Designing a minibinder against a DUF1249 protein

The target is a DUF1249 domain-containing protein from Xanthomonadales.

Target sequence: MIVTSPMARWQRPSRFSWLMGMYAENYWTLTRLLGPQHLRIGRYRSVGNLGFPLLLEVVERAPFTVEFKLSYALVDAVTGQPDPSAHVRFYLDAKVAEVTACHCGSRIEHALGRDANVAEVLSHRLRMNAFLGKWLSYLEDCGHSRFGLHAEAD

Starting binder sequence: MSEKTKKLFEKIIEKAKGMSPKELRKYILKLLEAFWKNSDDDEDSEEYVEAGLIVLDLYFKFRKYERN

Folding the sequences together gives this model.
Amino acid sequence: MIVTSPMARWQRPSRFSWLMGMYAENYWTLTRLLGPQHLRIGRYRSVGNLGFPLLLEVVERAPFTVEFKLSYALVDAVTGQPDPSAHVRFYLDAKVAEVTACHCGSRIEHALGRDANVAEVLSHRLRMNAFLGKWLSYLEDCGHSRFGLHAEAD
Amino acid sequence: MSEKTKKLFEKIIEKAKGMSPKELRKYILKLLEAFWKNSDDDEDSEEYVEAGLIVLDLYFKFRKYERN
């Protein structure tokens, strides 16, 4: 009982540790839910039990990195673009995943310029990666999984 | 840029001269893991966060060397 003291929930992780923890959580959720480490370059589709079909497109692989895009298929927005969508780099050796760009609502999130201060960089990265975490939770609730993820014919 | 961050950057540059891309990636990853582990010991200064982000960004950018 004492091992799980209430003081642990009052101690905040450092800002850097918080960011790294978010990257790690996204990595493990992606690993469990969609399994990008096993996917070849190509396009994959998952229908789920409800909601829109999910499109996963692996655009690049390297020895320690998988780069892919997540988007809803057949999303009809005013702009005609998928919404949401995210570009993800999945790092096998560090066991972290980062969102490098996302489109959520009418907003497009990209990396900040080189003159951004520490607080701006941190806030930006937390927002993009928190978005992915919430979206992955929703996708799981909708019944998406790696077992329902099928390669699209070319 | 803080003095700690400048010293860190200089150390990484010096190491890069003597390492293959694969070796440098391992070194940068170990350094990133050390910053992550040490930040769990309540280090949250702007200087520490700045240094951690630089190591992280180098790790992210290093992917372009994986193909050699």
């Amino acid at each position: 009982m004492i091992v799980t003291s209430p003081m642990a929930r009052w101690q905040r992780p450092s800002r850097f540790s918080w960011l790294m923890g978010m990257y790690a959580e996204n990595y493990w959720t992606l690993t469990r839910l969609l399994g990008p480490q096993h996917l070849r370059i190509g396009r994959y589709r998952s229908v789920g039990n409800l909601g829109f079909p999910l499109l996963l497109e692996v655009v690049e692989r390297a020895p320690f990195t998988v780069e892919f895009k997540l988007s809803y298929a057949l999303v009809d927005a005013v702009t005609g673009q998928p919404d949401p969508s995210a570009h993800v780099r999945f790092y096998l050796d560090a066991k972290v995943a980062e969102v490098t760009a996302c489109h959520c609502g009418s907003r497009i999130e990209h990396a900040l310029g080189r003159d951004a201060n520490v607080a701006e960089v941190l806030s930006h990265r937390l927002r993009m990666n928190a978005f992915l975490g919430k979206w992955l939770s929703y996708l799981e609730d909708c019944g998406h999984s790696r077992f329902g993820l099928h390669a699209e014919a070319d | 840029m803080s003095e700690k961050t400048k010293k860190l950057f200089e150390k990484i540059i010096e190491k890069a001269k003597g390492m293959s891309p694969k070796e440098l990636r391992k070194y940068i990853l170990k350094l990133l893991e050390a910053f992550w582990k040490n930040s769990d010991d309540d280090e949250d200064s702007e200087e520490y966060v700045e240094a951690g982000l630089i190591v992280l960004d180098l790790y992210f950018k290093f992917r372009k060397y994986e193909r050699n």

All structures and binding effects here are computed estimates that only experiments could confirm.

1. In the starting binder, our first template, Val49 and Glu50 of helix 3 both rest against target Val118. After Val49→Ala/Glu50→Phe, how well does this binder bind? Prediction: probably far less well, so the template stays. Ala49 meets target Phe16 and Leu122, and Phe50 still touches target Val118, but the binder shifts and its Asp44 and Glu46 lose a hydrogen bond and a salt bridge to target Arg15. The new packing seems not to repay those losses.

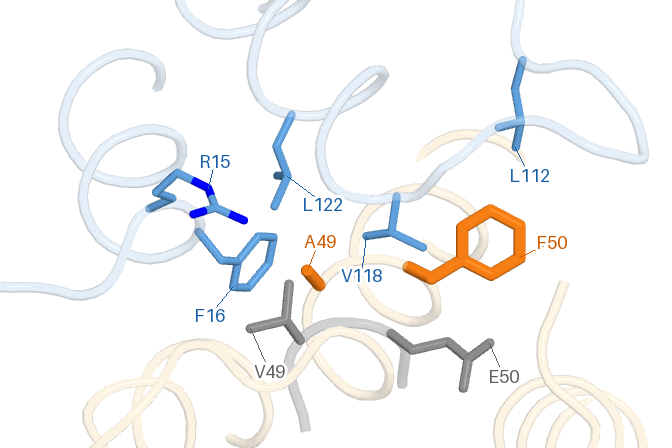
Val49→Ala/Glu50→Phe near target Phe16, Val118 and Leu122, with old side chains gray, new ones orange and target residues blue. The close-ups each come from a single predicted structure, whose polar contacts are dashed; the discussion ignores those that don't recur across predictions.

2. Binder Leu29 in helix 2 touches target Asp93 and Ala94, while Leu56 in helix 3 lies against target Met20 and Tyr23. How does Leu29→Val/Leu56→Tyr change binding? Prediction: it erodes binding severely, and the pair is dropped. No reliable complex emerges, so there are no new contacts to inspect. Valine may reach too little of its patch, or tyrosine may crowd a space suited to leucine.

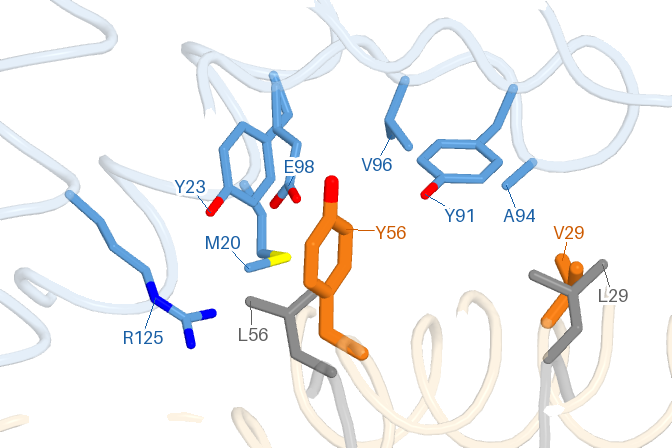
Leu29→Val/Leu56→Tyr with target Met20, Tyr23, Tyr91 and Ala94.

3. Binder Asp40 in helix 2 hydrogen-bonds to target Ser17, and Arg67 in the binder's tail forms a salt bridge with target Glu60. Should Asp40→Glu/Arg67→Gly keep, gain or lose binding? Prediction: likely to keep it, and the template is unchanged. Neither new residue holds a steady contact, but binder Lys64 now pairs with target Glu60, which may compensate.

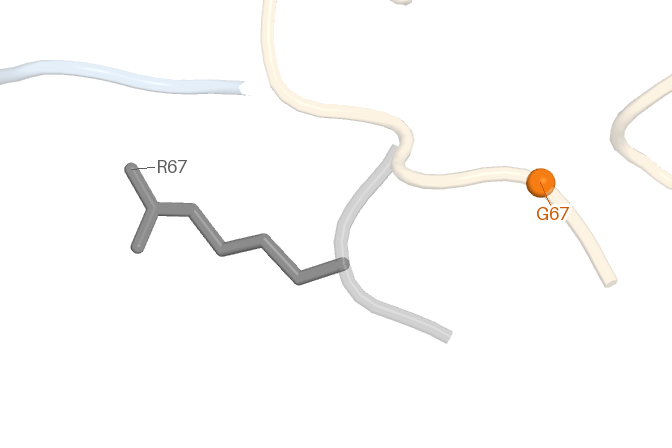
Arg67→Gly, with the old binder overlaid on the new pose and no target residue near enough to draw.

4. Binder Arg25 in helix 2 touches target Phe64 and pairs with target Asp93. Asp44, in the loop between helices 2 and 3, touches target Ser14 and holds target Arg15 by hydrogen bonds and a salt bridge; Glu50 meets target Val118. What happens to binding with Arg25→Tyr/Asp44→Thr/Glu50→Ala? Prediction: it likely goes far down, so the template stands. The binder cannot be placed with confidence. Removing charged partners at both ends of the interface is a plausible cause, though no single substitution can be blamed.

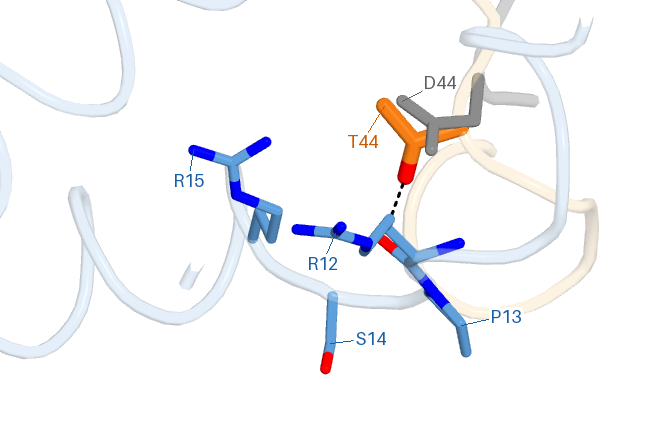
Asp44→Thr beside target Arg12, Pro13, Ser14 and Arg15.

5. Binder Arg63 in helix 3 forms salt bridges with target Glu60 and Glu67 but sits near the positive target Arg89. Arg25 contacts target Phe64 and Asp93. What is the expected effect of Arg25→Lys/Arg63→Lys? Prediction: essentially none, and neither is adopted. Both lysines keep the salt bridges, although Lys25 no longer leans on target Phe64. Conserving the charge appears sufficient for this exchange.

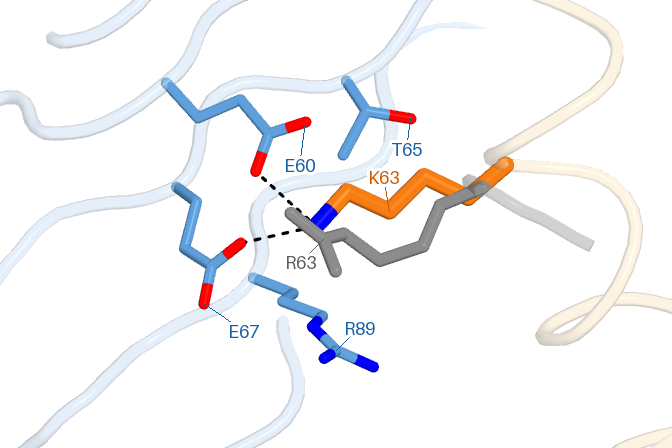
Arg63→Lys among target Glu60, Thr65, Glu67 and Arg89.

6. Binder Gly52 in helix 3 only grazes target Phe16, and Arg63 lies among target Glu60, Glu67 and Arg89. After Gly52→Ala/Arg63→Pro, how well does the binder bind? Prediction: probably better than before, and this becomes the template. Ala52 packs against target Phe16, and Pro63 against target Thr65 and Tyr91. Binder Leu53 also reaches target Leu122 and Phe60 gains a backbone hydrogen bond to target Arg89, while Asp44 loses its hydrogen bonds to target Arg15. Closer nonpolar packing may explain the gain, but the two substitutions cannot be credited separately.

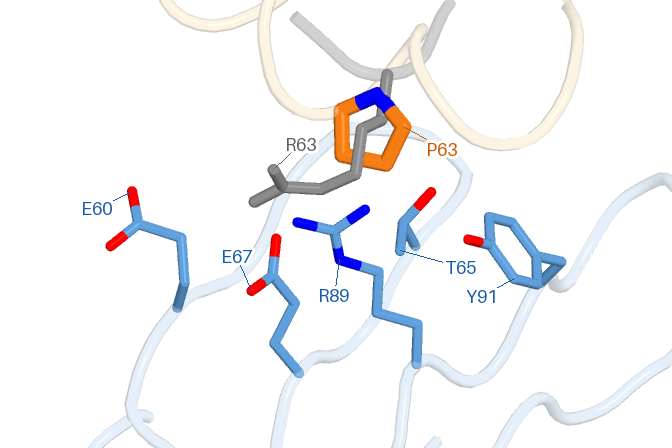
Arg63→Pro with target Glu60, Thr65, Glu67, Arg89 and Tyr91.

7. Binder Phe60 in helix 3 nestles against target Tyr23, Tyr91 and Glu98, and Pro63 touches target Thr65 and Tyr91. How does Phe60→His/Pro63→Gln change binding? Prediction: it erodes binding greatly, and both are discarded. His60 hydrogen-bonds to target Arg89 and Tyr91, and Gln63 to target Thr65 and Asp93. However, His60 does not reach target Tyr23, and binder Leu56 leaves target Met20. The added polar bonds seem a poor trade for hydrophobic packing.

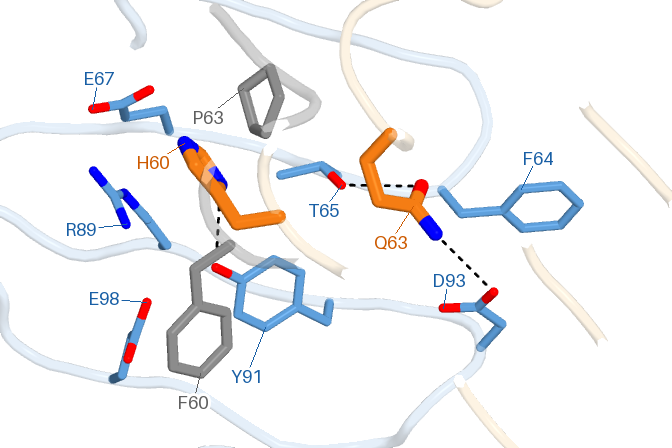
Phe60→His/Pro63→Gln near target Thr65, Arg89, Tyr91 and Asp93.

8. Binder Glu50 rests on target Val118, while Glu66 in the tail brushes target residues Ala62 to Thr65. Is Glu50→Arg/Glu66→Ile expected to keep, gain or lose binding? Prediction: likely to lose a great deal, so the template remains. Arg50 still meets target Val118, Ile66 finds no lasting partner, and binder Pro63 parts from target Tyr91. These small changes do not explain so large a drop.

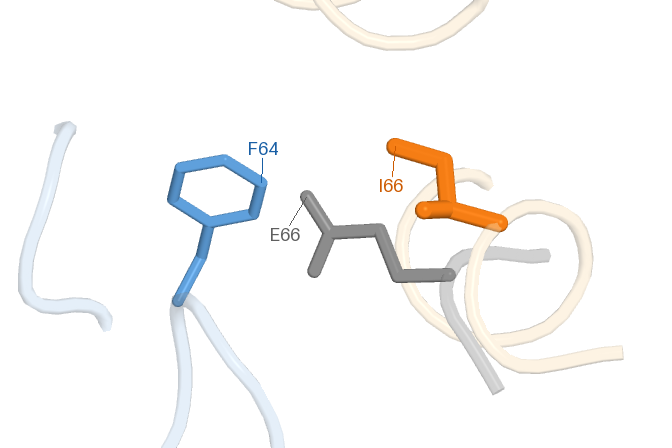
Glu66→Ile near target Phe64, with the old binder overlaid on the new pose.

9. Binder Asp41 in helix 2 touches target Arg15 and hydrogen-bonds to the backbone of target Ser17; Ala52 sits against target Phe16. What happens to binding with Asp41→Gln/Ala52→Ile? Prediction: it likely falls sharply, and the pair is set aside. No dependable arrangement of the two chains is found. Branched isoleucine may be too large where a methyl group fits, though the loss of Asp41 could contribute.

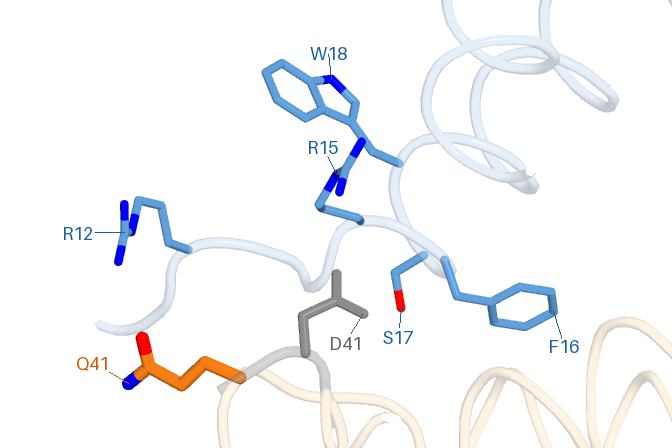
Asp41→Gln beside target Arg15, Phe16, Ser17 and Trp18.

10. Binder Phe35 in helix 2 skims target Phe16, Leu56 covers target Met20 and Tyr23, and Phe60 meets target Tyr23, Tyr91 and Glu98. What effect should Phe35→Tyr/Leu56→Asp/Phe60→Tyr have? Prediction: it is expected to diminish binding greatly, and none is kept. The binder's position becomes uncertain. One likely cost is the charge at position 56, since a carboxylate must shed water to lie against a hydrophobic surface.

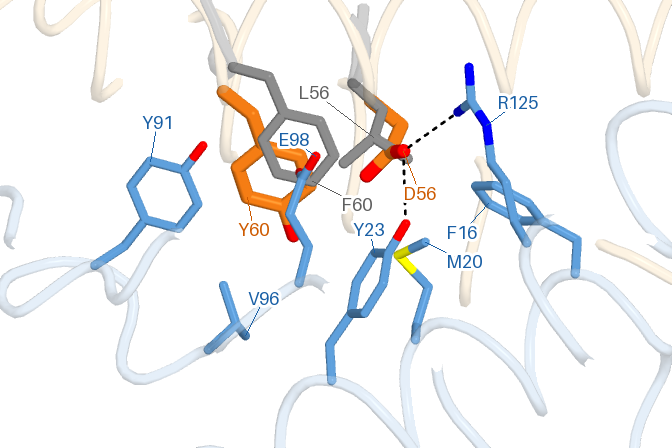
Leu56→Asp/Phe60→Tyr with target Phe16, Met20, Tyr23 and Tyr91.

11. Binder Glu50 touches target Val118, Phe60 lies against target Tyr23, Tyr91 and Glu98, and Arg67 pairs with target Glu60. After Glu50→Ala/Phe60→Ile/Arg67→Lys, how well does the binder bind? Prediction: probably less well, so the template holds. Ile60 keeps the backbone bond to target Arg89 and the contact with target Glu98, but misses both tyrosines. Ala50 and Lys67 make only glancing contacts. Lost aromatic packing is a reasonable, though unisolated, explanation.

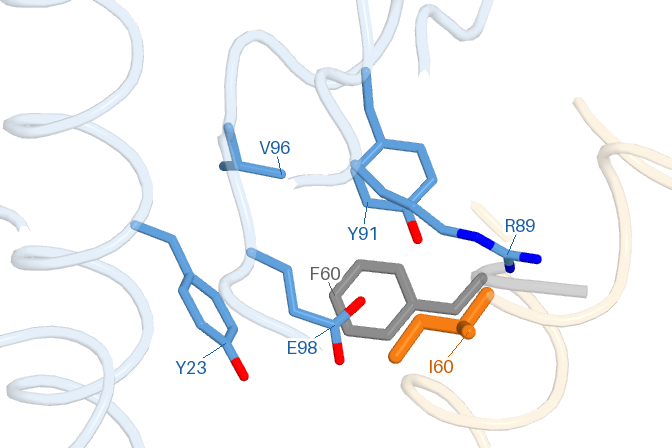
Phe60→Ile among target Tyr23, Arg89, Tyr91 and Glu98.

12. Binder Leu56 packs against target Met20 and Tyr23, whereas Glu66 hardly reaches the target stretch around Phe64. How does Leu56→Glu/Glu66→Tyr change binding? Prediction: it erodes binding severely, and the variant is dropped. No trustworthy bound structure results. As in step 10, an acid facing the hydrophobic patch is the likely problem, although again it arrives with another change.

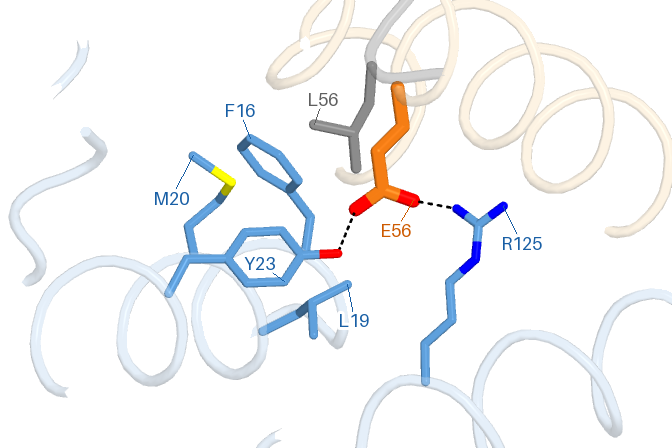
Leu56→Glu near target Phe16, Leu19, Met20 and Tyr23.

13. Binder Leu32 in helix 2 touches target Met20, Phe60 rests on target Tyr23, Tyr91 and Glu98, and Arg67 pairs with target Glu60. Should Leu32→Met/Phe60→Tyr/Arg67→Lys keep, gain or lose binding? Prediction: likely to lose much of it, leaving the template as it is. The binder shifts, Met32 and Lys67 make only faint contact, and Tyr60 loses target Tyr23 and the bond to target Arg89. Binder Leu53 also leaves target Phe16 and Leu122. The added hydroxyl or the reshaped side chain at 32 may upset a close fit.

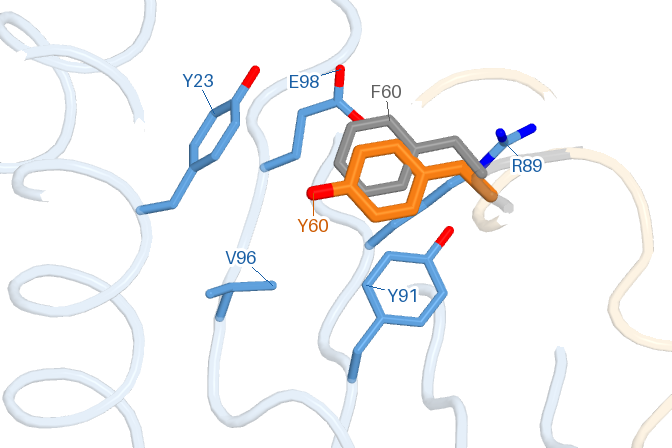
Phe60→Tyr among target Tyr23, Arg89, Tyr91 and Glu98.

14. Binder Arg25 now hydrogen-bonds to target Phe64 and Thr65 besides pairing with target Asp93, and Asp41 contacts target Arg15 and Ser17. What happens to binding with Arg25→Phe/Asp41→Met? Prediction: it likely stays put, and so does the template. Phe25 leans on target Asp93, while Met41 has no steady partner. The binder shifts, bringing its Phe35 onto target Phe16 and its Tyr59 onto target Val96, which may offset the lost contacts. Since Asp41 can be replaced here, suspicion in step 9 leans toward Ile52.

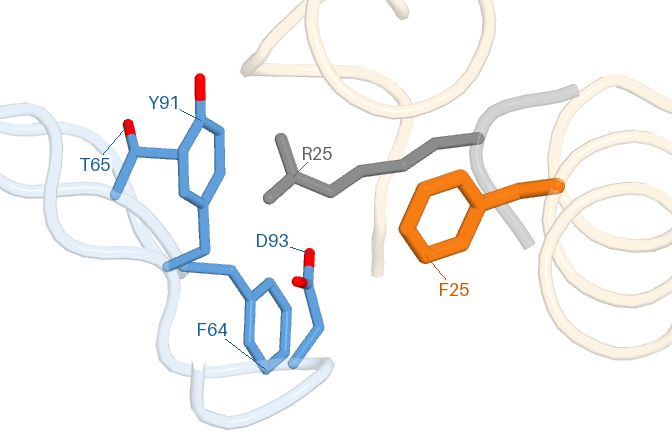
Arg25→Phe beside target Phe64, Thr65, Tyr91 and Asp93.

15. Asp42 in the binder's loop lightly touches target Arg12 and Arg15, Val49 contacts target Phe16, Val118 and Leu122, and Arg67 pairs with target Glu60. What is the expected effect of Asp42→Gly/Val49→Asn/Arg67→Lys? Prediction: it is expected to enhance binding, and all three enter the template. Gly42 makes a backbone hydrogen bond to target Ser14, Asn49 retains only target Leu122, and Lys67 scarcely meets target Glu60. Binder Leu32 and Ser39 gain contact with target Phe16, and Ser39 bonds to the backbone of target Ser17. Glycine's flexibility may let the loop settle closer, though its share is not isolated.

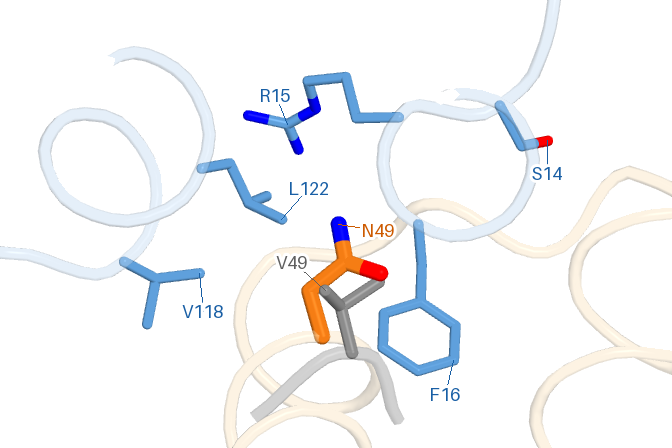
Val49→Asn with target Phe16, Val118 and Leu122.

16. Binder Asp40 hydrogen-bonds to target Ser17, and Pro63 touches target Thr65 and Tyr91. Tyr59 in helix 3 lies on target Tyr91, Asp93 and Ala94, hydrogen-bonding to the last two. After Asp40→Lys/Tyr59→Phe/Pro63→Arg, how well does the binder bind? Prediction: probably about as well as before, so the template is retained. Lys40 only grazes target Ser17, and Phe59 keeps the packing without the hydrogen bonds. Arg63 adds a backbone bond to target Thr65 and a salt bridge to target Glu67, perhaps balancing those losses and its closeness to target Arg89.

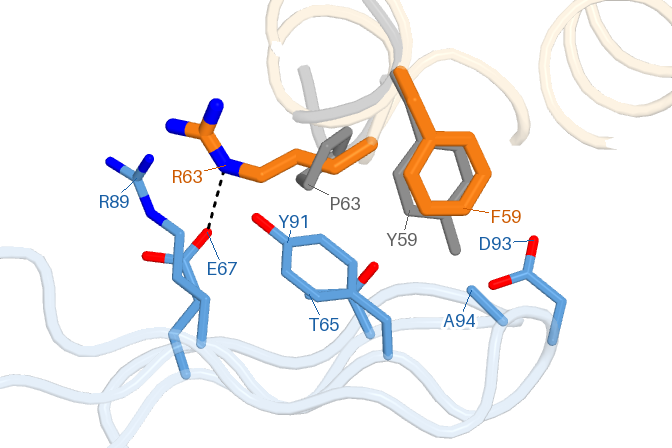
Tyr59→Phe/Pro63→Arg near target Thr65, Glu67, Arg89 and Asp93.

17. Binder Lys30 in helix 2 has no steady target contact, Tyr59 bonds to target Asp93 and Ala94, and Pro63 rests on target Thr65 and Tyr91. How does Lys30→Glu/Tyr59→Phe/Pro63→Arg change binding? Prediction: it leaves binding about as is, and the template stays. Glu30 remains unengaged, Phe59 preserves the ring's packing, and Arg63 contacts target Thr65, Arg89 and Tyr91 without the salt bridge. This suggests that neither the hydroxyl at 59 nor proline at 63 is essential.

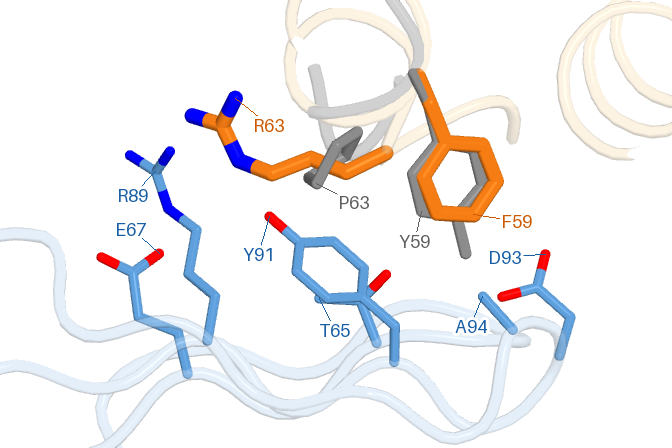
Tyr59→Phe/Pro63→Arg with target Thr65, Arg89, Tyr91 and Ala94.

The best design is the template from step 15, which carries Asp42→Gly/Val49→Asn/Gly52→Ala/Arg63→Pro/Arg67→Lys and is predicted to bind far better than the start.

Final binder sequence: MSEKTKKLFEKIIEKAKGMSPKELRKYILKLLEAFWKNSDDGEDSEEYNEAALIVLDLYFKFPKYEKN

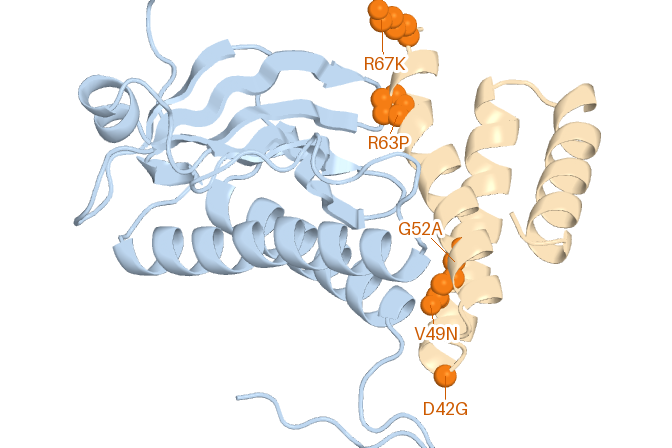
The whole final complex, with the target pale blue, the binder pale orange and side chains that differ from the start as orange spheres.

What does this target want from a binder? The predictions favor a closely fitted hydrophobic center, with binder Leu32, Trp36, Ala52, Leu53 and Leu56 covering the patch around target Phe16, Met20 and Tyr23. They favor a small side chain at binder position 52, leucine at 56 and phenylalanine at 60, whose ring reaches both target Tyr23 and Tyr91. Either tyrosine or phenylalanine serves at 59.

Around that center, the favored design holds target Ser14 and Arg15 with a loop containing Gly42 and Asp44, and pairs binder Glu46 with target Arg15 and binder Asp57 with target Arg125. Binder positions 25, 40, 41, 63 and 67 appear more forgiving. The predictions argue against an acid or tyrosine at 56, isoleucine at 52, and replacing Phe60 or Glu50, although the contacts do not explain the preference for Glu50. Because every step combines substitutions, each of these single-position lessons is an inference.